Client: Which surface of the target, NosL from Cardiobacterium, does this nanobody cover? Both chains are numbered sequentially, without an antibody scheme.

Target: MKTLITPLALALLLTACGDDKPTAAAEPVATIPTDARDYFNQMGVSDTGGSKGQVRRSDNGETLWFDSVRTTLTYLRLPETANQPLTAWVSAHDNAAQWLAVNDAWYVHTPEAPQLIGKDDYFPFADKAAAEKFAGEHQGKILRASDISEQELQL

Starting binder: DVQLVESGGGLVQAGGSLGLSCAASGTISGENTMGWYRQAPGKQREMVATSLEDILIEYADSAKGRFTISRDNAKNTVYLQMNSLKPEDTAVYYCNYILHKGLEPPEQYWGQGTQVTVSS

Backbone model:
Amino acid sequence: MKTLITPLALALLLTACGDDKPTAAAEPVATIPTDARDYFNQMGVSDTGGSKGQVRRSDNGETLWFDSVRTTLTYLRLPETANQPLTAWVSAHDNAAQWLAVNDAWYVHTPEAPQLIGKDDYFPFADKAAAEKFAGEHQGKILRASDISEQELQL
Amino acid sequence: DVQLVESGGGLVQAGGSLGLSCAASGTISGENTMGWYRQAPGKQREMVATSLEDILIEYADSAKGRFTISRDNAKNTVYLQMNSLKPEDTAVYYCNYILHKGLEPPEQYWGQGTQVTVSS
């Protein structure tokens, strides 16, 4: 009686992780270049208040800069960019040196944003409890990136 | 090259209204951001309103509720309707055109400006 050992245990499932494209781990650029300008409005990224964004192209390693969360998310949602191999980060509101992956951040939206940062924008946090505290202090609501559609970006 | 022609500036009394327009021509192809910026004497140029296509419109706080940006994409023209004008709105208003290049850096163009003067 020949017992056949099935070699199917070698099928290591390199199952897609749910990312649009598997890529090597990209790291955010720690320091915003002094000449960085927002892709859409061409204002100096460091010249305005609020959290900033960066988007990395996987194919060439180039980084695009954004002066707000709103412009960062808008770029990621355009028809010509939405399915491209891009990785993106936003700076944390409570620690500007900390870069958060766009989908990992907790965002606060508050009517008090113009008083706080000079514009209407979202406030990213690494920690949900920090976001909840900030939202309570400023009549804000808490959002994830998936809650911020193209229509939500309009006020 | 893209050329921008502003029109509609002039003198208006406080509380009045004025409409600006800016037509873009030349090698214009693809998605873009059009906007209005202003520069008062002795101040830096500041954003007033921008329109990324028809999908993201942004206003400076000083303009919100009083000014309305709109576009006619068939004519490649952007408009700024300014209501409830104040003397502090006195400035040269510049049209801005930013041609998006997808994954490549954008191209930016400016008009020569149109004077808006709001008297007390």

Consultant: It covers the target loop from Y39 to M43, along with strand residues R57 and L86 and a partly helical stretch from R70 to Q84. The binder's CDR3 supplies much of the contact, joined by CDR1, CDR2 and the framework. All structures and outcomes here are computed predictions, with no experiment behind them.

Client: Weaker or stronger: the binder with G102A?

Consultant: Weaker, by prediction. In the parent, meaning the best design so far, this CDR3 glycine hydrogen-bonds through its backbone to target Y39 and Y75. Alanine yields no reliable binding arrangement, so the loop may need glycine's small size or backbone freedom.

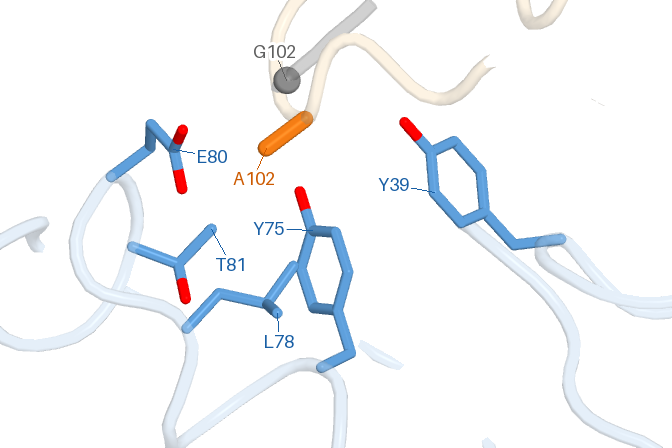
G102A near target Y39, Y75 and T81, with the old side chain gray, the new one orange and target residues blue. Throughout, dashed lines are the polar contacts of just the one model drawn; a bond that most other predictions lack is treated as absent in the text.

Client: Is L52F favourable or unfavourable for binding?

Consultant: Favourable, as modelled, and this design becomes the parent. Both side chains at this CDR2 position rest against target F40, and binder L56 now reaches F40 too. The broader aromatic ring probably fits this hydrophobic patch more fully.

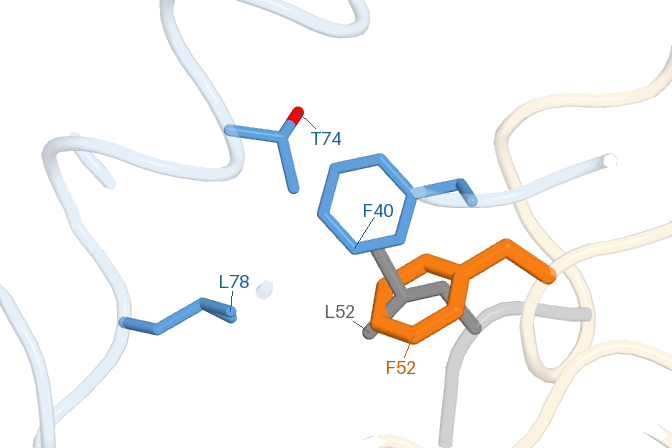
L52F beside target F40, T74 and L78.

Client: Could L56V with H100D boost affinity?

Consultant: No, the pair is predicted to reduce it. The parent's L56, in CDR2, lies against target F40, R70, T71 and T74. Its H100, in CDR3, contacts target Y39 and F40 and hydrogen-bonds to the F40 backbone. The variant cannot be placed with confidence. Both replacements are smaller and may sacrifice packing, but their effects cannot be separated.

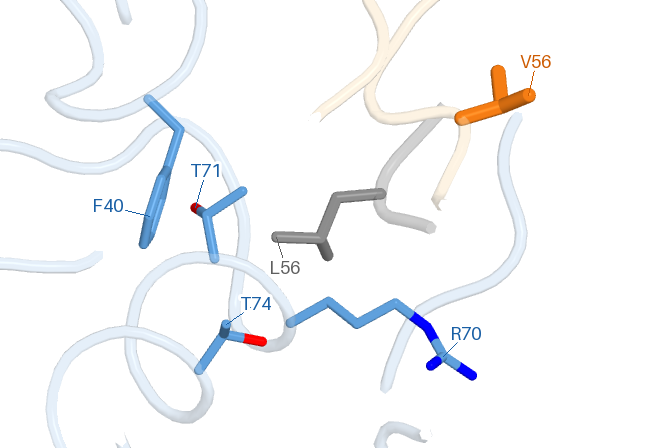
L56V laid onto the parent's pose, near target F40, R70, T71 and T74.

Client: I'm curious whether E31F with L56V holds the target more firmly than the parent does.

Consultant: No, far less firmly in the prediction. Binder E31, in CDR1, sits near the like charge of target E80. Removing that acid might seem helpful, yet no dependable pose emerges. The bulky ring, the shortened side chain at 56, or both could be responsible.

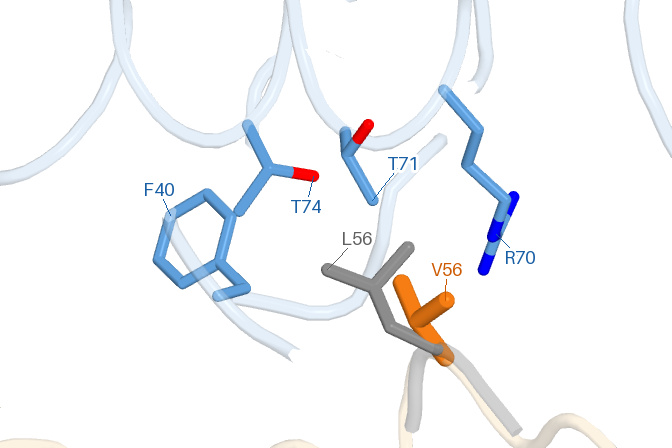
L56V among target F40, R70, T71 and T74.

Client: Up, down or flat: how does E31K with L56I affect binding?

Consultant: About flat, as computed, so the parent stays. K31 meets target L78, while I56 keeps target T71 and T74 but lets go of F40 and R70. Binder I55 and Q108 also lose touch with target Q154 and Q42, respectively. Relief of charge repulsion may offset poorer packing.

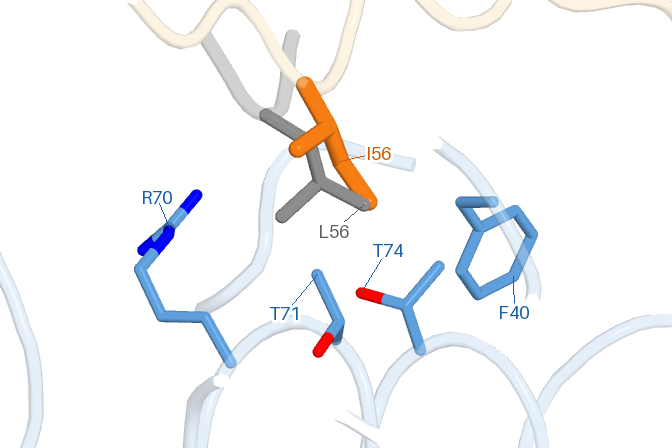
L56I with target F40, R70, T71 and T74.

Client: Is binding preserved, improved or reduced following T50R and P106N?

Consultant: Greatly reduced, the model predicts. In the parent, T50 of CDR2 sits against target N41, and P106 of CDR3 against target Y39. The variant's placement is uncertain. Arginine might crowd a small site and losing proline might loosen the loop, though neither change is seen alone.

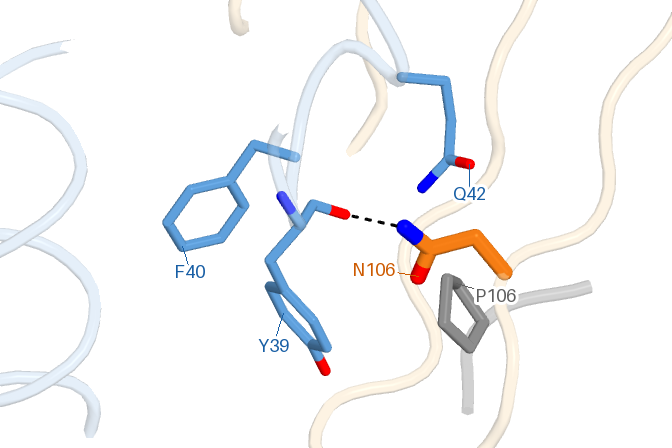
P106N near target Y39, F40 and Q42.

Client: Weaker or stronger with L56D?

Consultant: Predicted weaker. Aspartate hydrogen-bonds to target N41, but retains only T71 of leucine's packing partners and lies near the target's acidic D67. Binder Y37 and E58 lose their hydrogen bonds to N41, as does binder K64 to the target G118 backbone. With E58 already close to D67, another negative charge is plausibly unwelcome.

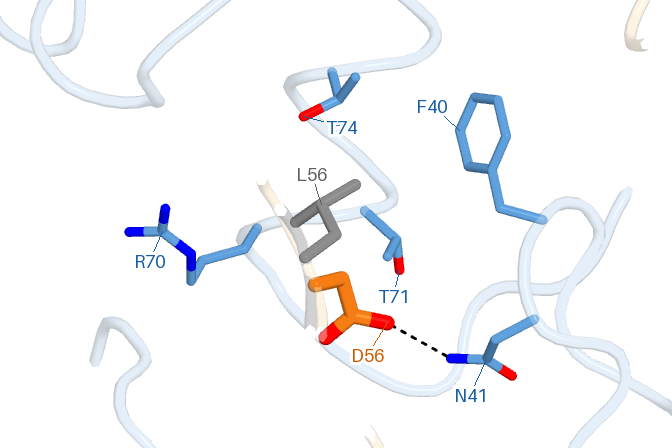
L56D amid target F40, N41, R70, T71 and T74.

Client: Are E58H and H100K together favourable or unfavourable?

Consultant: Strongly unfavourable, by prediction. They replace CDR2's E58, which hydrogen-bonds to target N41, and the histidine ring lying against target Y39 and F40. With no trustworthy structure for the variant, the contacts cannot tell us which change matters.

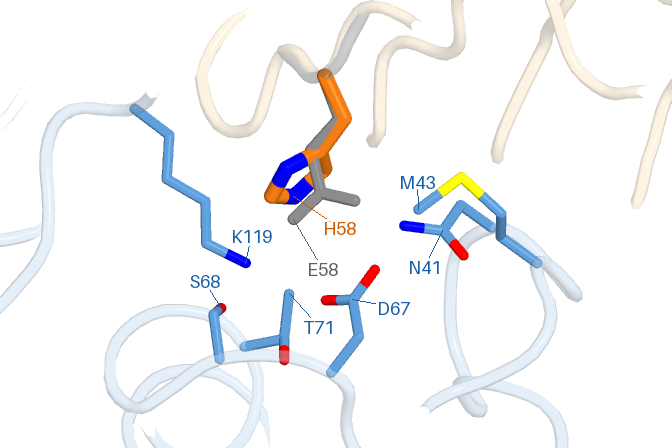
E58H laid onto the parent's pose, near target N41, M43, D67 and K119.

Client: Could E104M boost affinity?

Consultant: No, binding is expected to stay about level, and the change is not kept. This CDR3 glutamate forms a salt bridge with target R57 in the starting design, but only grazes R57 and Y39 in the current parent. Methionine just brushes Y39, suggesting a peripheral position.

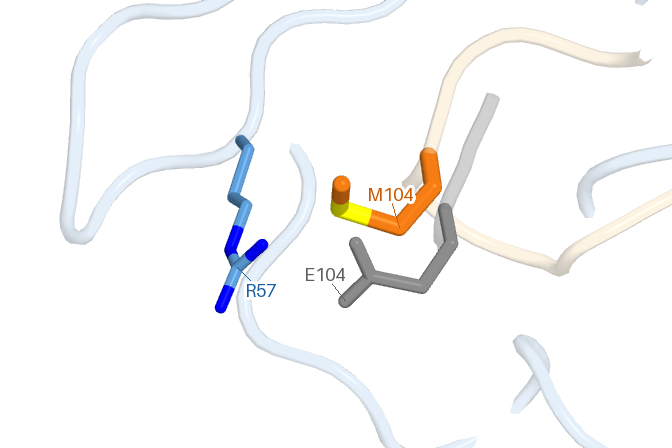
E104M beside target R57.

Client: Does L56D with E58R leave the target more firmly bound?

Consultant: Yes, far more firmly as modelled, and both changes join F52 in the new parent. R58 turns repulsion from target D67 into a salt bridge and lies along target N41 and M43, despite the target's positive K119 nearby. D56 hydrogen-bonds to N41. Binder T50 gains a bond to the N41 backbone and binder E31 reaches target L78, while binder Y37 and K64 lose hydrogen bonds and I98 leaves N41.

Since L56D alone is unfavourable, E58R makes the difference here. Whether aspartate is better than leucine alongside that arginine remains unknown.

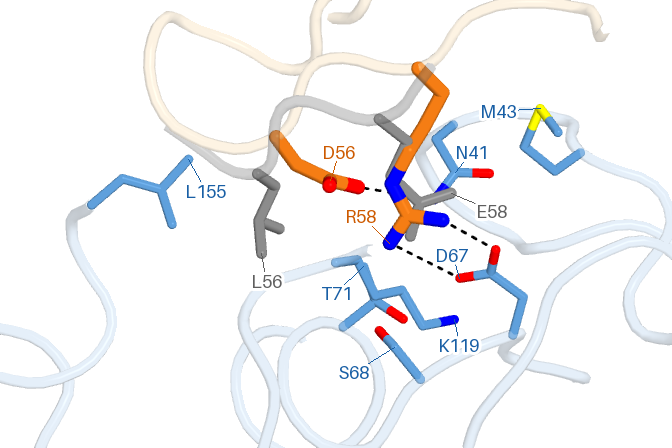
E58R and L56D near target N41, M43, D67, T71 and K119.

Client: Up, down or flat for R58H with Y59V?

Consultant: Sharply down, as computed. H58 still touches target M43 but gives up N41 and the D67 salt bridge, and binder T50 leaves N41 too. Binder Y59, in CDR2, only skims M43, and valine makes no consistent contact. That points toward position 58, without isolating it.

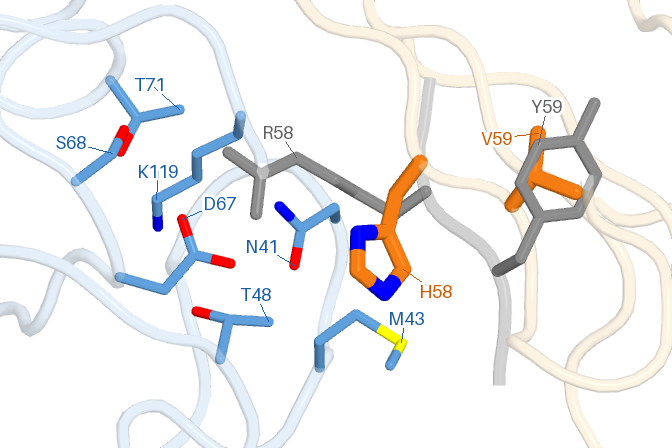
R58H and Y59V with target N41, M43, D67 and K119.

Client: Is binding preserved, improved or reduced after R58Q alone?

Consultant: Much reduced, in the prediction. Glutamine keeps target M43 but loses N41 and the salt bridge, and binder T50 loses its hydrogen bond. New contacts from binder D54 and I57 to target L155, and from D56 to target T71, do not compensate. Pairing with D67 appears important.

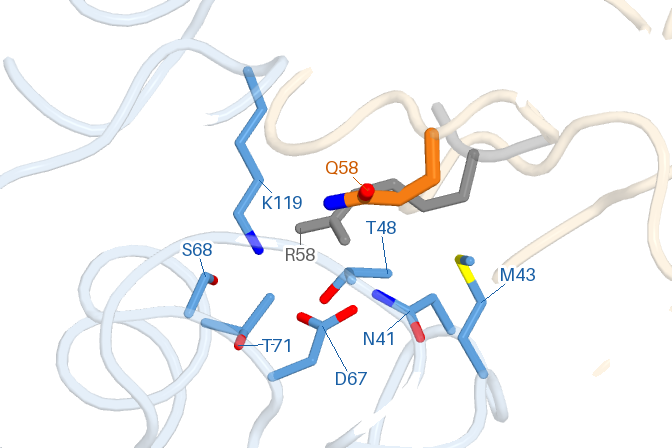
R58Q beside target N41, M43, D67 and T71.

Client: Weaker or stronger: the design with H100M?

Consultant: Weaker, the model says. Methionine touches target Y39 and F40 just as histidine does, so the contacts do not explain the drop. A flat ring may simply suit those aromatic neighbours better than a flexible chain.

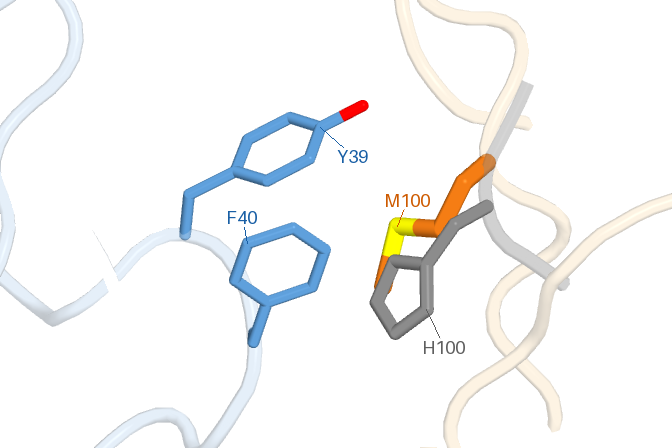
H100M next to target Y39 and F40.

Client: Would you call F52Y favourable or unfavourable?

Consultant: Unfavourable for predicted binding. Tyrosine keeps the contacts with target F40 and T74, while binder E31 is no longer close to target L78 and E80. The added hydroxyl may be awkward to accommodate in a largely nonpolar spot.

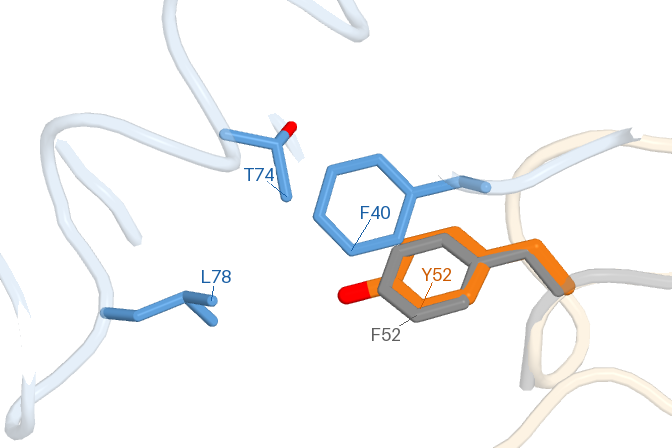
F52Y with target F40, T74 and L78.

Client: Could R58S raise affinity?

Consultant: No, it is expected to lower it greatly. Serine hydrogen-bonds to target N41, but a short, neutral side chain apparently cannot replace arginine's salt bridge to target D67 and its packing along N41 and M43.

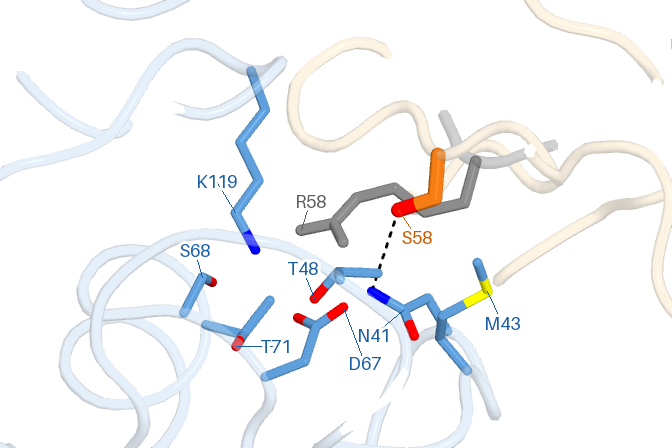
R58S near target N41, M43 and D67.

Client: I wonder whether R58K holds the target more firmly than the parent.

Consultant: No, far less firmly by prediction. Lysine keeps the positive charge, yet gives no convincing pose. Charge alone therefore seems insufficient. Arginine's longer reach and flat, hydrogen-bonding guanidinium group may be what lets it engage target D67 while lying over N41 and M43.

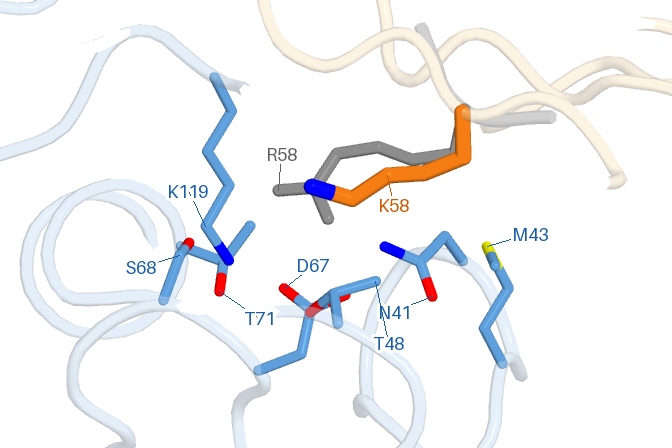
R58K among target N41, M43, D67 and K119.

Client: Up, down or flat with E31H?

Consultant: Up, as modelled, and this becomes the parent. Histidine keeps the contact with target L78 and removes the negative charge near target E80, which probably explains the gain. Phenylalanine and lysine remove that charge too, but those designs also change position 56 on a different parent, which could mask a benefit.

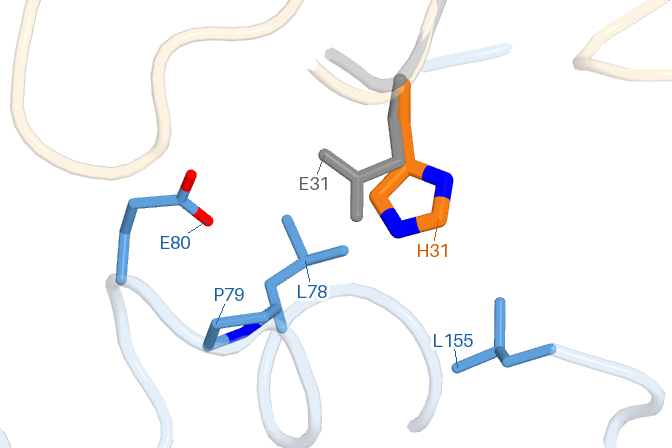
E31H beside target L78, P79 and E80.

Client: Is binding preserved, improved or reduced following Y59R and G102S?

Consultant: Heavily reduced, in the model. R59 trades tyrosine's faint touch on target M43 for no stable contact. S102 keeps the backbone hydrogen bond to target Y75 and adds one to Y39, but the binder shifts. Its H31 and R58 gain hydrogen bonds to target E80 and S68, respectively, while its T50 leaves target N41 and its L103 leaves target T81. Extra hydrogen bonds need not make a better fit, and either change could cause the shift.

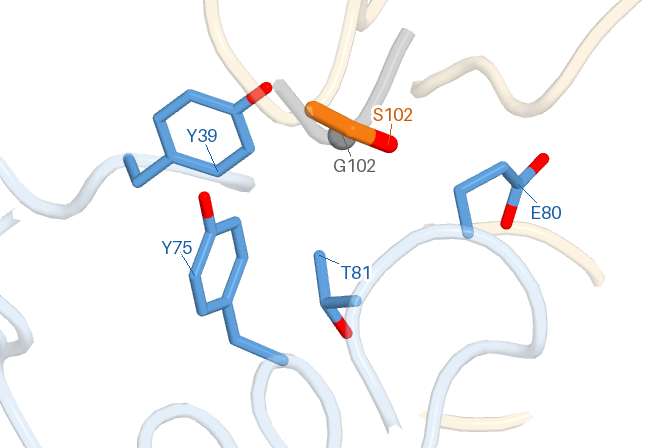
G102S near target Y39, Y75, E80 and T81.

Client: Which design is best overall?

Consultant: The one carrying E31H, L52F, L56D and E58R. It is predicted to bind far better than the start, with a confidently modelled interface.

Final binder: DVQLVESGGGLVQAGGSLGLSCAASGTISGHNTMGWYRQAPGKQREMVATSFEDIDIRYADSAKGRFTISRDNAKNTVYLQMNSLKPEDTAVYYCNYILHKGLEPPEQYWGQGTQVTVSS

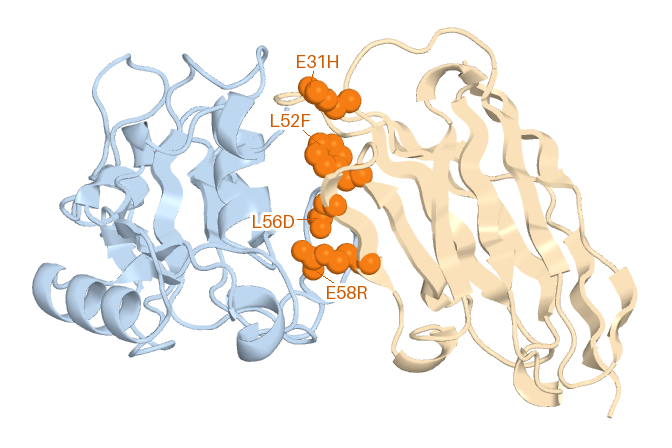
The whole final complex, with the target pale blue, the binder pale orange and side chains that differ from the start as orange spheres.

Client: So what does this target want from a binder?

Consultant: The predictions most clearly favour arginine at binder position 58, paired with target D67 and lying along N41 and M43, with binder T50 and D56 hydrogen-bonding to N41. They favour phenylalanine at 52 against target F40 and T74, and histidine at 31 against target L78. In CDR3, they favour keeping H100 against target Y39 and F40, and glycine at 102 by target Y75, whereas position 104 tolerates methionine.

They argue against acids at binder positions 31 and 58, aspartate at 56 while 58 is still acidic, a hydroxyl on the ring at 52, and shorter substitutes for R58, even one with the same charge.